# Interface substitutions in a two-helix minibinder against a discoidin domain

## The target and its site

The target is a discoidin domain-containing protein from Bacteroidales, and the sequence shown may be one domain of it. Discoidin domains are compact folds built mainly from beta strands, and many of them bind carbohydrates.

Target sequence: MNKQYQYNGVTTLTDGLKGNGNYKTGRWIAFYRNDMDVTIDLQQPTEISSVAFTTCVEKGDWVFDARGFTVEVSDDGNNFTEVASEEYPAMKESDRNGLYEHKLTFTLVQARYVRVLVPSEKSIPQWHGGRGNSGFLFVDEVTIE

The binder is a minibinder of 63 residues that presents two helices to the target.

Starting binder sequence: SNFEVAFLEELEKILQELKKDFKKIAKKEIKDEKEFNEAMGDFIEVMFELMAEGTKELEKLLQ

Structure prediction before any mutation:
């Protein structure tokens, strides 16, 4: 079962603080024991060549980076073709907390529907107190260009 | 608003302190490492659920 947590942090009084590294004050969608698997309807056929998203990491709260990133496209919302995919290694203890940017670029394609698959960590690394358990995946809004 | 910011910051502060207390109790009461880790994961999930629910309720009150 997909669990999604919309976590609206507090907004500052100035726009200059948008996109700071504090995931608890931003607008994040969280996944736990499941993967991000979203289909975005662009409303009309649109030429695209990249998809990006941001994660946050806070290892003390079991919030870990993505384990992969796959983009599929469709004209009809039913038949999807993969245009890009990448796998990420498990995080090391030396990896920082904070924001991580992920972007896939691909040969220009026309599509109406974009499916974005982002696996979460299913087995927290052995160096961590939560080892063997699932981590939380926090994702900022997906950008398609 | 200043109220929304202050409330959410205080809520998170309380939940982080509760996490520390929960961990202390769980370490004393749960000897099996797997069971301990599962309990910690369950608590962290509840913590995030409470933060999300608090945000949702504040948006309703301030609309």
């Amino acid at each position: 079962m997909n669990k999604q947590y919309q976590y609206n942090g507090v907004t500052t009084l100035t726009d200059g603080l948008k996109g700071n590294g504090n995931y608890k004050t931003g607008r994040w969608i969280a996944f736990y024991r499941n993967d991000m698997d979203v289909t975005i309807d662009l409303q009309q056929p649109t030429e695209i060549s990249s998809v990006a998203f941001t994660t946050c990491v806070e290892k003390g709260d079991w919030v870990f980076d993505a384990r992969g990133f796959t983009v599929e496209v469709s004209d009809d919302g039913n038949n999807f073709t993969e245009v890009a995919s990448e796998e990420y290694p498990a995080m090391k203890e030396s990896d920082r907390n904070g924001l991580y940017e992920h972007k896939l670029t691909f040969t220009l394609v026309q599509a109406r529907y974009v499916r974005v698959l982002v696996p979460s960590e299913k087995s927290i690394p052995q160096w961590h107190g939560g080892r063997g358990n699932s981590g939380f995946l926090f994702v900022d809004e997906v950008t398609i260009e | 608003s200043n109220f929304e910011v202050a409330f959410l910051e205080e809520l998170e502060k309380i939940l982080q302190e509760l996490k520390k207390d929960f961990k202390k109790i769980a370490k004393k009461e749960i000897k099996d490492e797997k069971e301990f880790n599962e309990a910690m994961g369950d608590f962290i999930e509840v913590m995030f659920e409470l933060m999300a629910e608090g945000t949702k309720e504040l948006e309703k009150l301030l609309q």

Every structure and every binding outcome described here is computed; none has been measured in a laboratory.

The site combines strand residues, among them the target's Y5, Y7, F136 and F138, with loops carrying R33, D61, W62 and R131. It is therefore part aromatic and part charged. In the starting model, I44, F48 and M40 on binder helix 2 cover the aromatic and loop surface. Around them, K19 pairs with the target's D61, E33 with R131 and D42 with R33. Binder Q16 hydrogen-bonds to D61, and the side chain of N37 hydrogen-bonds to the backbone of G129.

## The aromatic patch and the binder's N-terminus

The first mutant combines E12L, E33W, I44W and M51Q. In the starting design, E12 lightly touches the target's Y7, E33 forms a salt bridge with R131, I44 packs against D61, W62 and F136, and M51 packs against Y7. If the binder undergoes these substitutions, its complex with the target is predicted to form far less readily. The model no longer settles on a confident pose, so no new contacts can be read. One likely factor is that tryptophan at 33 cannot replace the charge that pairs with R131, though the substitutions are not separated. The starting design remains the best so far.

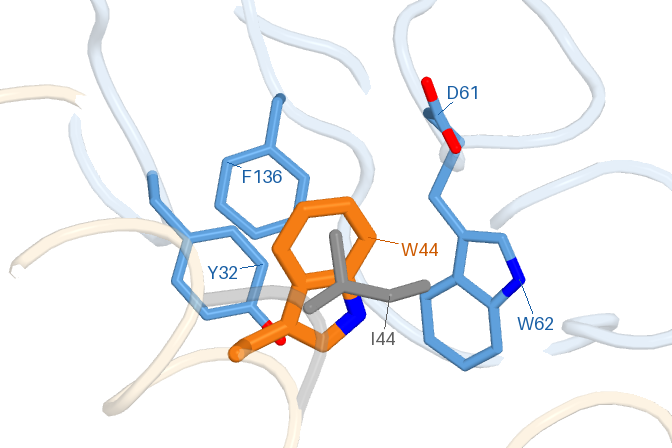
Close-up of I44W, with the old side chain in gray, the new one in orange and target residues Y32, D61, W62 and F136 in blue; the variant is laid onto the earlier design's pose. The close-ups each come from a single predicted structure, whose polar contacts are dashed; the text counts only contacts that most of the models share.

The next mutant carries S1N alone, at the loop that begins the binder, where S1 has no steady contact with the target. Predicted binding after S1N is about the same. N1 makes no steady contact either, which probably explains the small effect, although the pose shifts. The substitution is not carried forward.

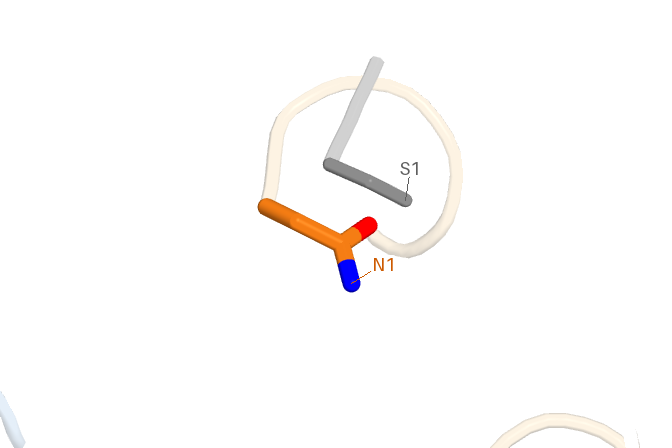
Close-up of S1N, with the old binder laid onto the new pose and no target residue close enough to be drawn.

S1N returns in a mutant with E12D and G54A. S1 and G54 have no steady target contacts, while E12 on helix 1 lightly touches the target's Y7. The model scores this mutant as beneficial, and it becomes the best design so far. D12 now packs against the target's K24 and forms a salt bridge with it, while T55 no longer packs against N8. The attraction between opposite charges may help, but the gain cannot be assigned to E12D alone.

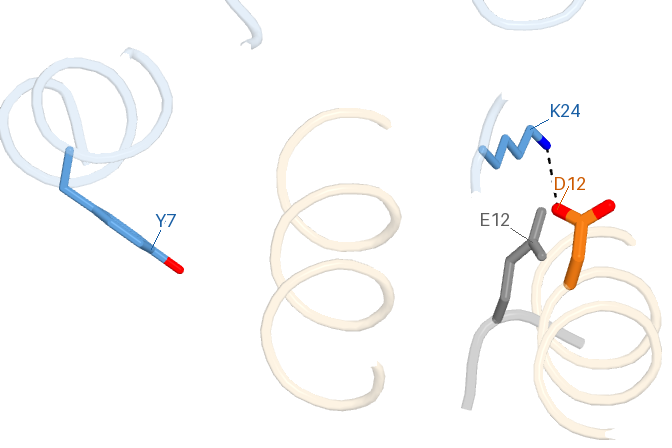
Close-up of E12D with target residues Y7 and K24.

I44M is then tested alone on that design. I44 packs against the target's D61, W62 and F136. Predicted binding strength for this mutant is lower than for the best design so far, which stays unchanged. M44 touches the same target residues, and the backbone of N37 even gains a hydrogen bond to the target's N133. The contacts do not explain the loss.

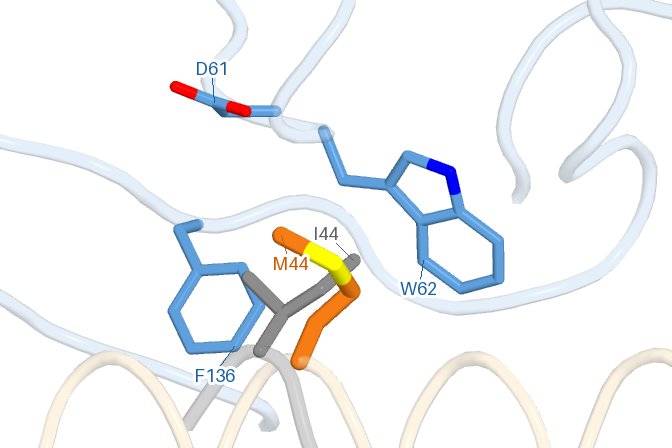
Close-up of I44M with target residues D61, W62 and F136.

## The D61 loop and the Y5 edge

This mutant combines K19T, E38R, E45V and A52L. K19 on helix 1 hydrogen-bonds to the backbone of the target's G60 and forms a salt bridge with D61. On helix 2, E45 packs against Y5, Y32 and F136, E38 lightly touches R33 and N133, and A52 lightly touches Y7, T12 and L13. The mutant is predicted to lose much of its affinity for the target, and it is set aside. No confident pose emerges. Threonine has no positive charge to pair with D61, which may be part of the cost.

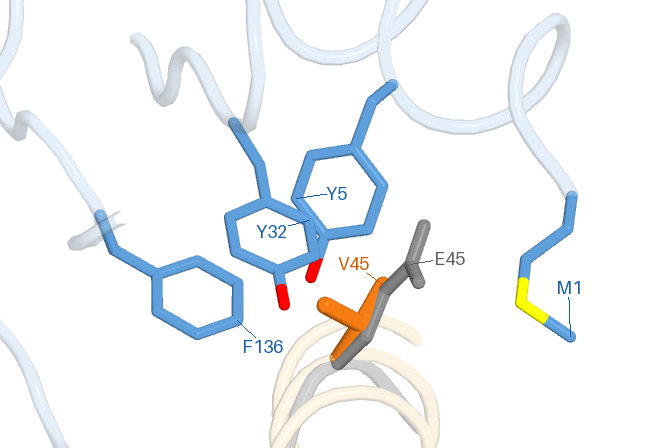
Close-up of E45V with target residues M1, Y5, Y32 and F136, the variant laid onto the earlier design's pose.

L15F, I44M and E49F come next as a set. L15 has no steady target contact, I44 packs against the target's D61, W62 and F136, and E49 packs against Y5. The comparison of predicted binding gives a loss relative to the best design so far, which stands. M44 keeps D61 and F136 but not W62, F49 finds no steady contact, F15 gains none, and F48 moves off D61. This thinner nonpolar contact probably contributes.

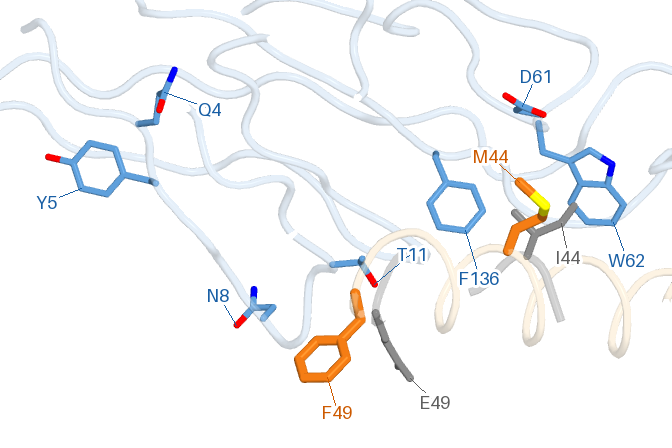
Close-up of I44M and E49F with target residues Q4, Y5, N8, T11, D61, W62 and F136.

A related mutant keeps L15F and I44M but pairs them with V5E. V5, on helix 1, has no steady target contact, and neither does L15; I44 packs as before. The complex is predicted to form more readily, and this mutant becomes the best design so far. M44 again packs against the target's D61 and F136 without W62, F15 lightly touches D61, and F48 loses D61. N37, however, now packs against W62 and G130, and its side chain hydrogen-bonds to the backbone of G129. That polar side chain likely suits exposed loop backbone, though which substitution brings the gain is unresolved.

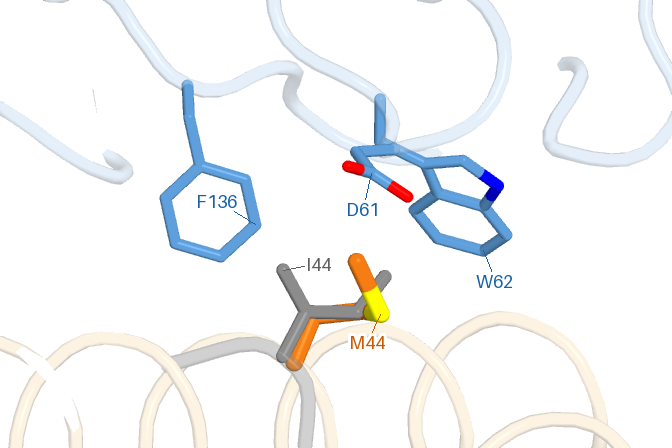
Close-up of I44M with target residues D61, W62 and F136.

## The K24 edge and the N37 loop

L8A is a single substitution on helix 1, where L8 lightly touches the target's N22 and K24. The mutant is predicted to gain affinity for the target, and it becomes the best design so far. A8 now packs against K24. The smaller side chain may allow a closer fit here, and because nothing else changes, the predicted gain belongs to L8A.

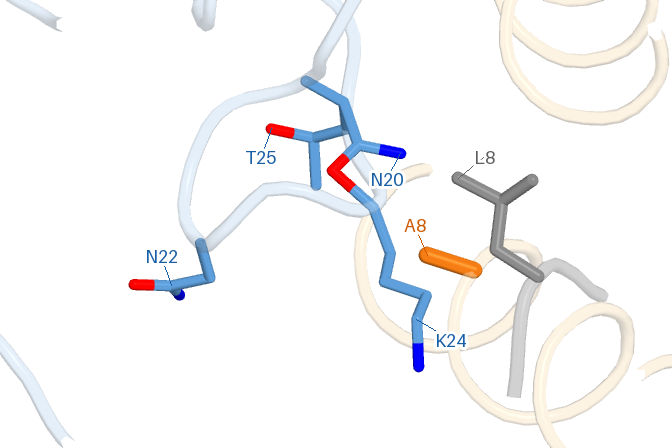
Close-up of L8A with target residues N20, N22, K24 and T25.

E4N, A52T and E59A are made together. E4 has no steady target contact, A52 lightly touches the target's K18 and G19, and E59 lightly touches G26. The model scores the mutant as strongly detrimental, and the best design so far is kept. It finds no confident pose. The original contacts are too slight to explain so large a drop, and the set does not show which substitution matters most.

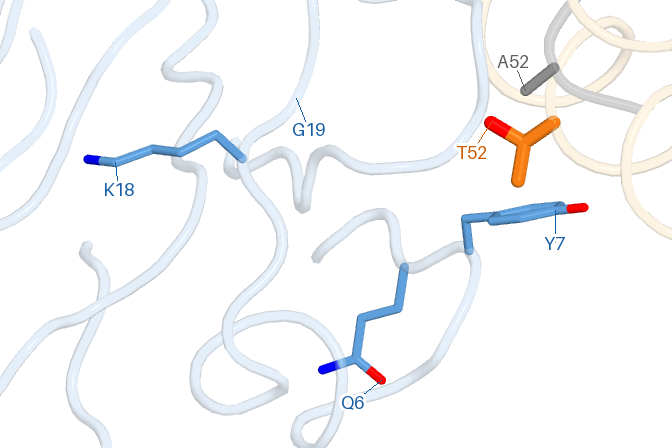
Close-up of A52T with target residues Q6, Y7, K18 and G19.

The next set is Q16K, N37V and E45N. Q16 hydrogen-bonds to the target's D61. N37 packs against W62 and G130 while its side chain hydrogen-bonds to the backbone of G129 and R131, and E45 packs against L17, Y32 and F136. Predicted binding is much weaker, and the mutant is not carried forward. The pose is again uncertain. Valine's nonpolar side chain cannot supply the hydrogen bonds of N37, a plausible source of some of the loss.

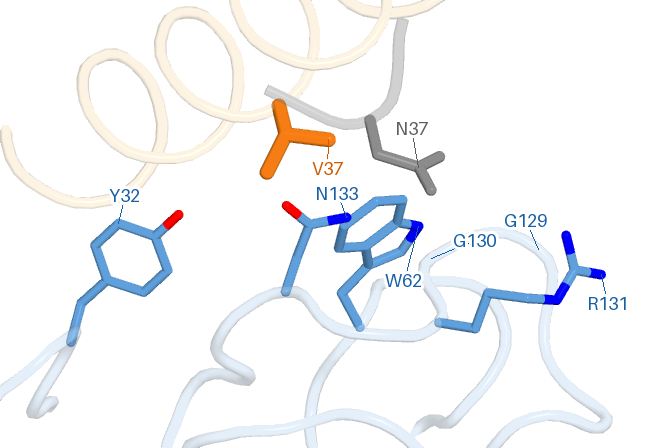
Close-up of N37V with target residues Y32, W62, G129, G130, R131 and N133.

Q16M, M51F and E59Y follow. Q16 hydrogen-bonds to the target's D61, M51 has no steady contact, and E59 lightly touches G26. Predicted binding strength is far lower than for the best design so far, which remains in place. No confident pose is found. Methionine lacks glutamine's polar amide, so the link to D61 is probably weakened, but the other substitutions may also contribute.

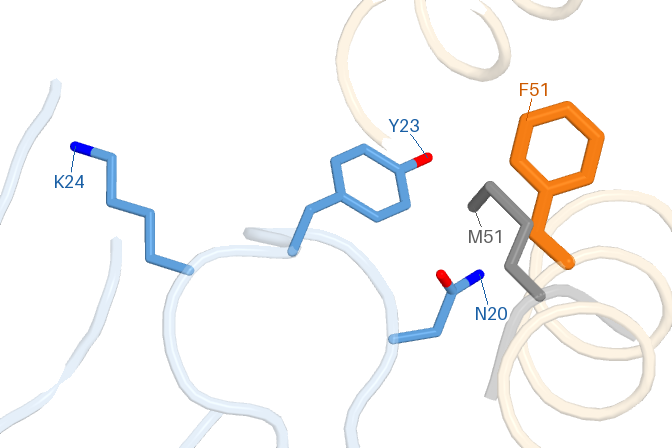
Close-up of M51F with target residues N20, Y23 and K24.

In the mutant with E4V, A8N and E38K, the original E4 has no steady contact, A8 packs against the target's K24, and E38 lightly touches R33 and N133. The comparison of predicted binding gives a large loss relative to the best design so far, which does not change. V4 and N8 make no steady contacts, and K38 lies close to R33. N37 gains packing against N133 but loses G130 and its hydrogen bonds to the backbone of G129 and R131. Repulsion between K38 and R33 is a likely contributor.

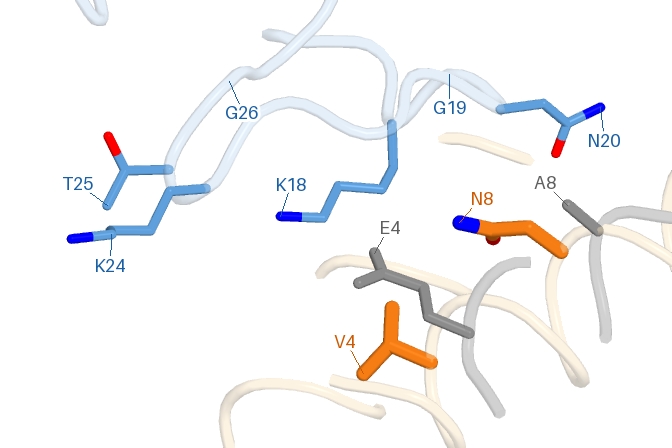
Close-up of A8N and E4V with target residues K18, G19, N20, K24, T25 and G26.

## Position 44 and the end of helix 2

E5V, M44K and E57K are combined here. M44 packs against the target's D61 and F136, while E5 and E57 have no steady contacts. The complex is predicted to form far less readily, and the mutant is dropped. K44 reaches D61, W62 and F136, V5 lightly touches N20 and T25, A8 gains T25, and K57 remains without a steady contact. Yet E33 loses its salt bridge with R131, and N37 exchanges W62 and the G129 hydrogen bond for packing against N133. A charged lysine is probably a poor match for the aromatic surface.

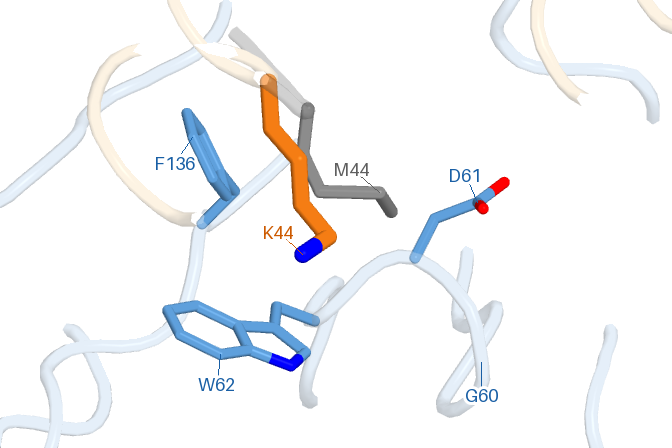
Close-up of M44K with target residues G60, D61, W62 and F136.

Another mutant has E38S, M44L and K56I. E38 lightly touches the target's R33 and N133, M44 packs against D61 and F136, and K56 sits near K18, a like charge. This mutant is predicted to lose much of its affinity, so the best design so far stays. L44 packs against D61, W62 and F136, A52 gains Y7, S38 touches only N133, and I56 has no steady contact. Meanwhile A8 loses K24, and N37 loses W62 and G130. The weakened N37 contacts may outweigh the gains.

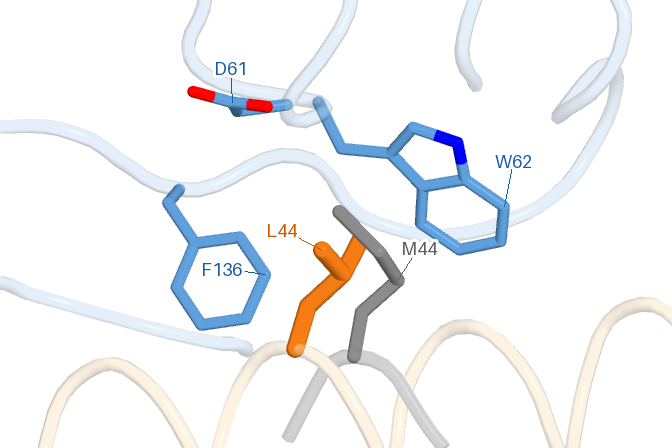
Close-up of M44L with target residues D61, W62 and F136.

E59V is tested alone near the end of helix 2, where E59 lightly touches the target's G26. The model scores it as strongly detrimental, and it is not retained. V59 has no steady contact, the pose shifts, A8 loses K24, and N37 loses G130 and its hydrogen bond to the backbone of G129. The predicted cost belongs to this substitution, but the contacts do not show why so slight a touch matters so much.

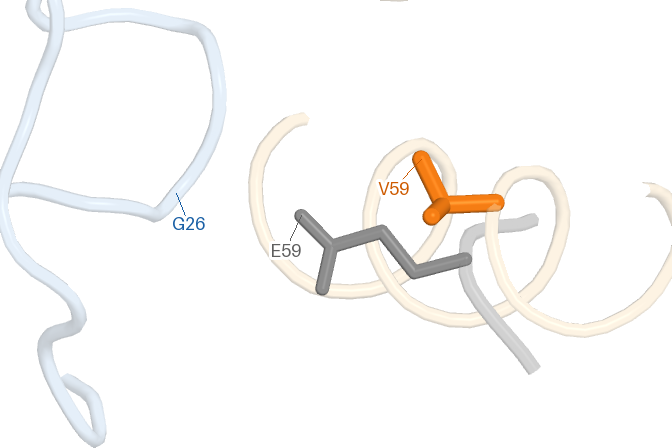
Close-up of E59V with target residue G26.

## The Y5 and Y7 strand

The next mutant carries E49R, M51F and A52D. E49 packs against the target's L17, M51 has no steady contact, and A52 lightly touches K18 and G19. Predicted binding is much weaker, and the best design so far is unchanged. R49 packs against Y5, F51 against K24 and D52 against Y7, and K56 moves away from K18, while A8 loses K24. These contacts alone do not account for the drop.

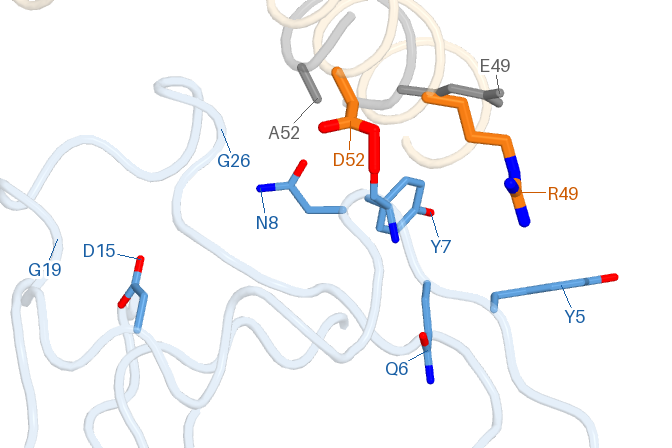
Close-up of E49R and A52D with target residues Y5, Q6, Y7, N8, D15, G19 and G26.

E5V, A8L, M44I and E57K form another set. E5 and E57 have no steady contacts, A8 packs against the target's K24, and M44 packs against D61 and F136. Predicted binding strength is far lower than for the best design so far, which is retained. I44 packs against D61, W62 and F136, V5 and L8 pack against T25, and K57 finds no steady contact. F15 loses D61, and N37 loses W62 and G130. Disruption around N37 may again contribute.

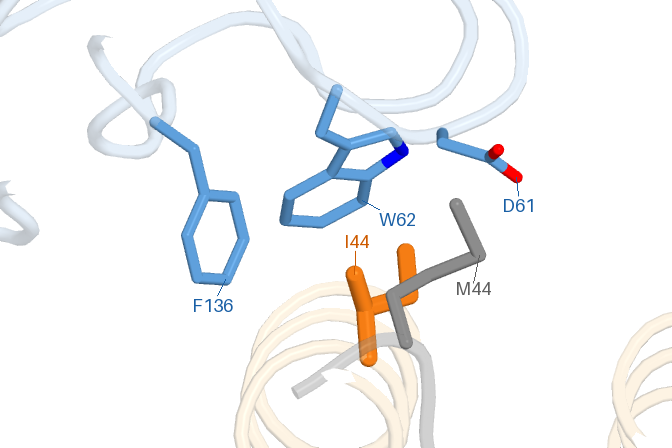
Close-up of M44I with target residues D61, W62 and F136.

One further mutant combines E10I, E45N, E49F and L58F. E10 and L58 have no steady contacts, E45 packs against the target's L17, Y32 and F136, and E49 packs against L17. The comparison of predicted binding gives a gain over the best design so far, and the mutant replaces it. N45 hydrogen-bonds to Y7 while still packing against Y32 and F136, and F49 packs against Y7. I10 and F58 remain without steady contacts, A8 loses K24, and K56 moves away from K18. Aromatic contact between F49 and Y7 plausibly helps, but the substitutions are not separated.

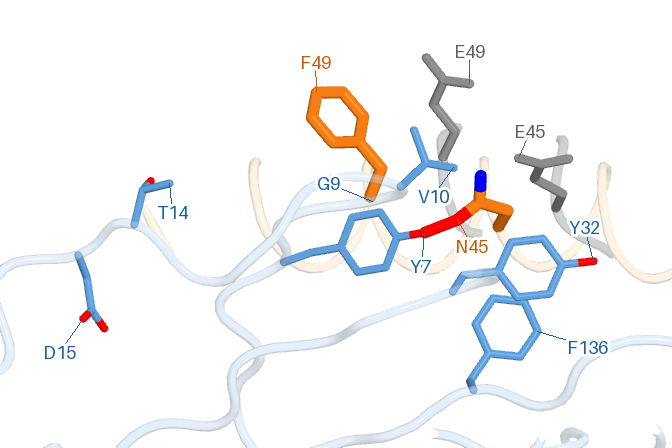
Close-up of E45N and E49F with target residues Y7, G9, V10, T14, D15, Y32 and F136.

## The final complex

This last mutant is the overall best, with predicted binding far better than that of the starting design and a confident modelled interface. E59 now forms a salt bridge with the target's R27. D12 sits near D61, a like charge and a possible remaining weakness.

Final binder sequence: NNFEEAFAEILDKIFQELKKDFKKIAKKEIKDEKEFNEAMGDFMNVMFFLMAEATKEFEKLLQ

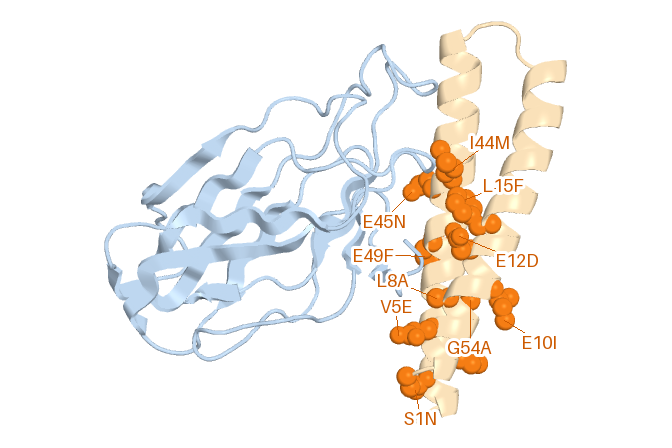
The whole final complex, with the target in pale blue, the binder in pale orange and the side chains that differ from the start as orange spheres.

## What this target wants from a binder

The predictions favor a nonpolar center flanked by matched charges and polar groups. M40, M44 and F48 cover the target's W62, F136 and neighboring residues. Position 44 depends on context: methionine is predicted to be worse than isoleucine when tested alone on an earlier design, yet it belongs to the final one. Later sets containing lysine, leucine or isoleucine there all fare far worse, so good packing at 44 is not sufficient.

Charge should complement the loops. K19 suits D61, E33 suits R131, and D42 suits R33. Q16 adds a polar link to D61, and the sets that replace it with lysine or methionine fail in prediction. N37 appears valuable for its hydrogen bonds to loop backbone, and its contacts shrink in several losing mutants. Positive charge at 38, near R33, is best avoided, although it is never tested alone.

At the edges, the clearest evidence comes from single substitutions: alanine is favored over leucine at 8, and glutamate over valine at 59. Near Y7, asparagine at 45 and phenylalanine at 49 work together in the final design, but each also appears in a losing set, so neither is a safe choice in every context. Changes at 51 and 52 occur only in losing sets, which favors keeping M51 and the small A52 without proving that either is essential.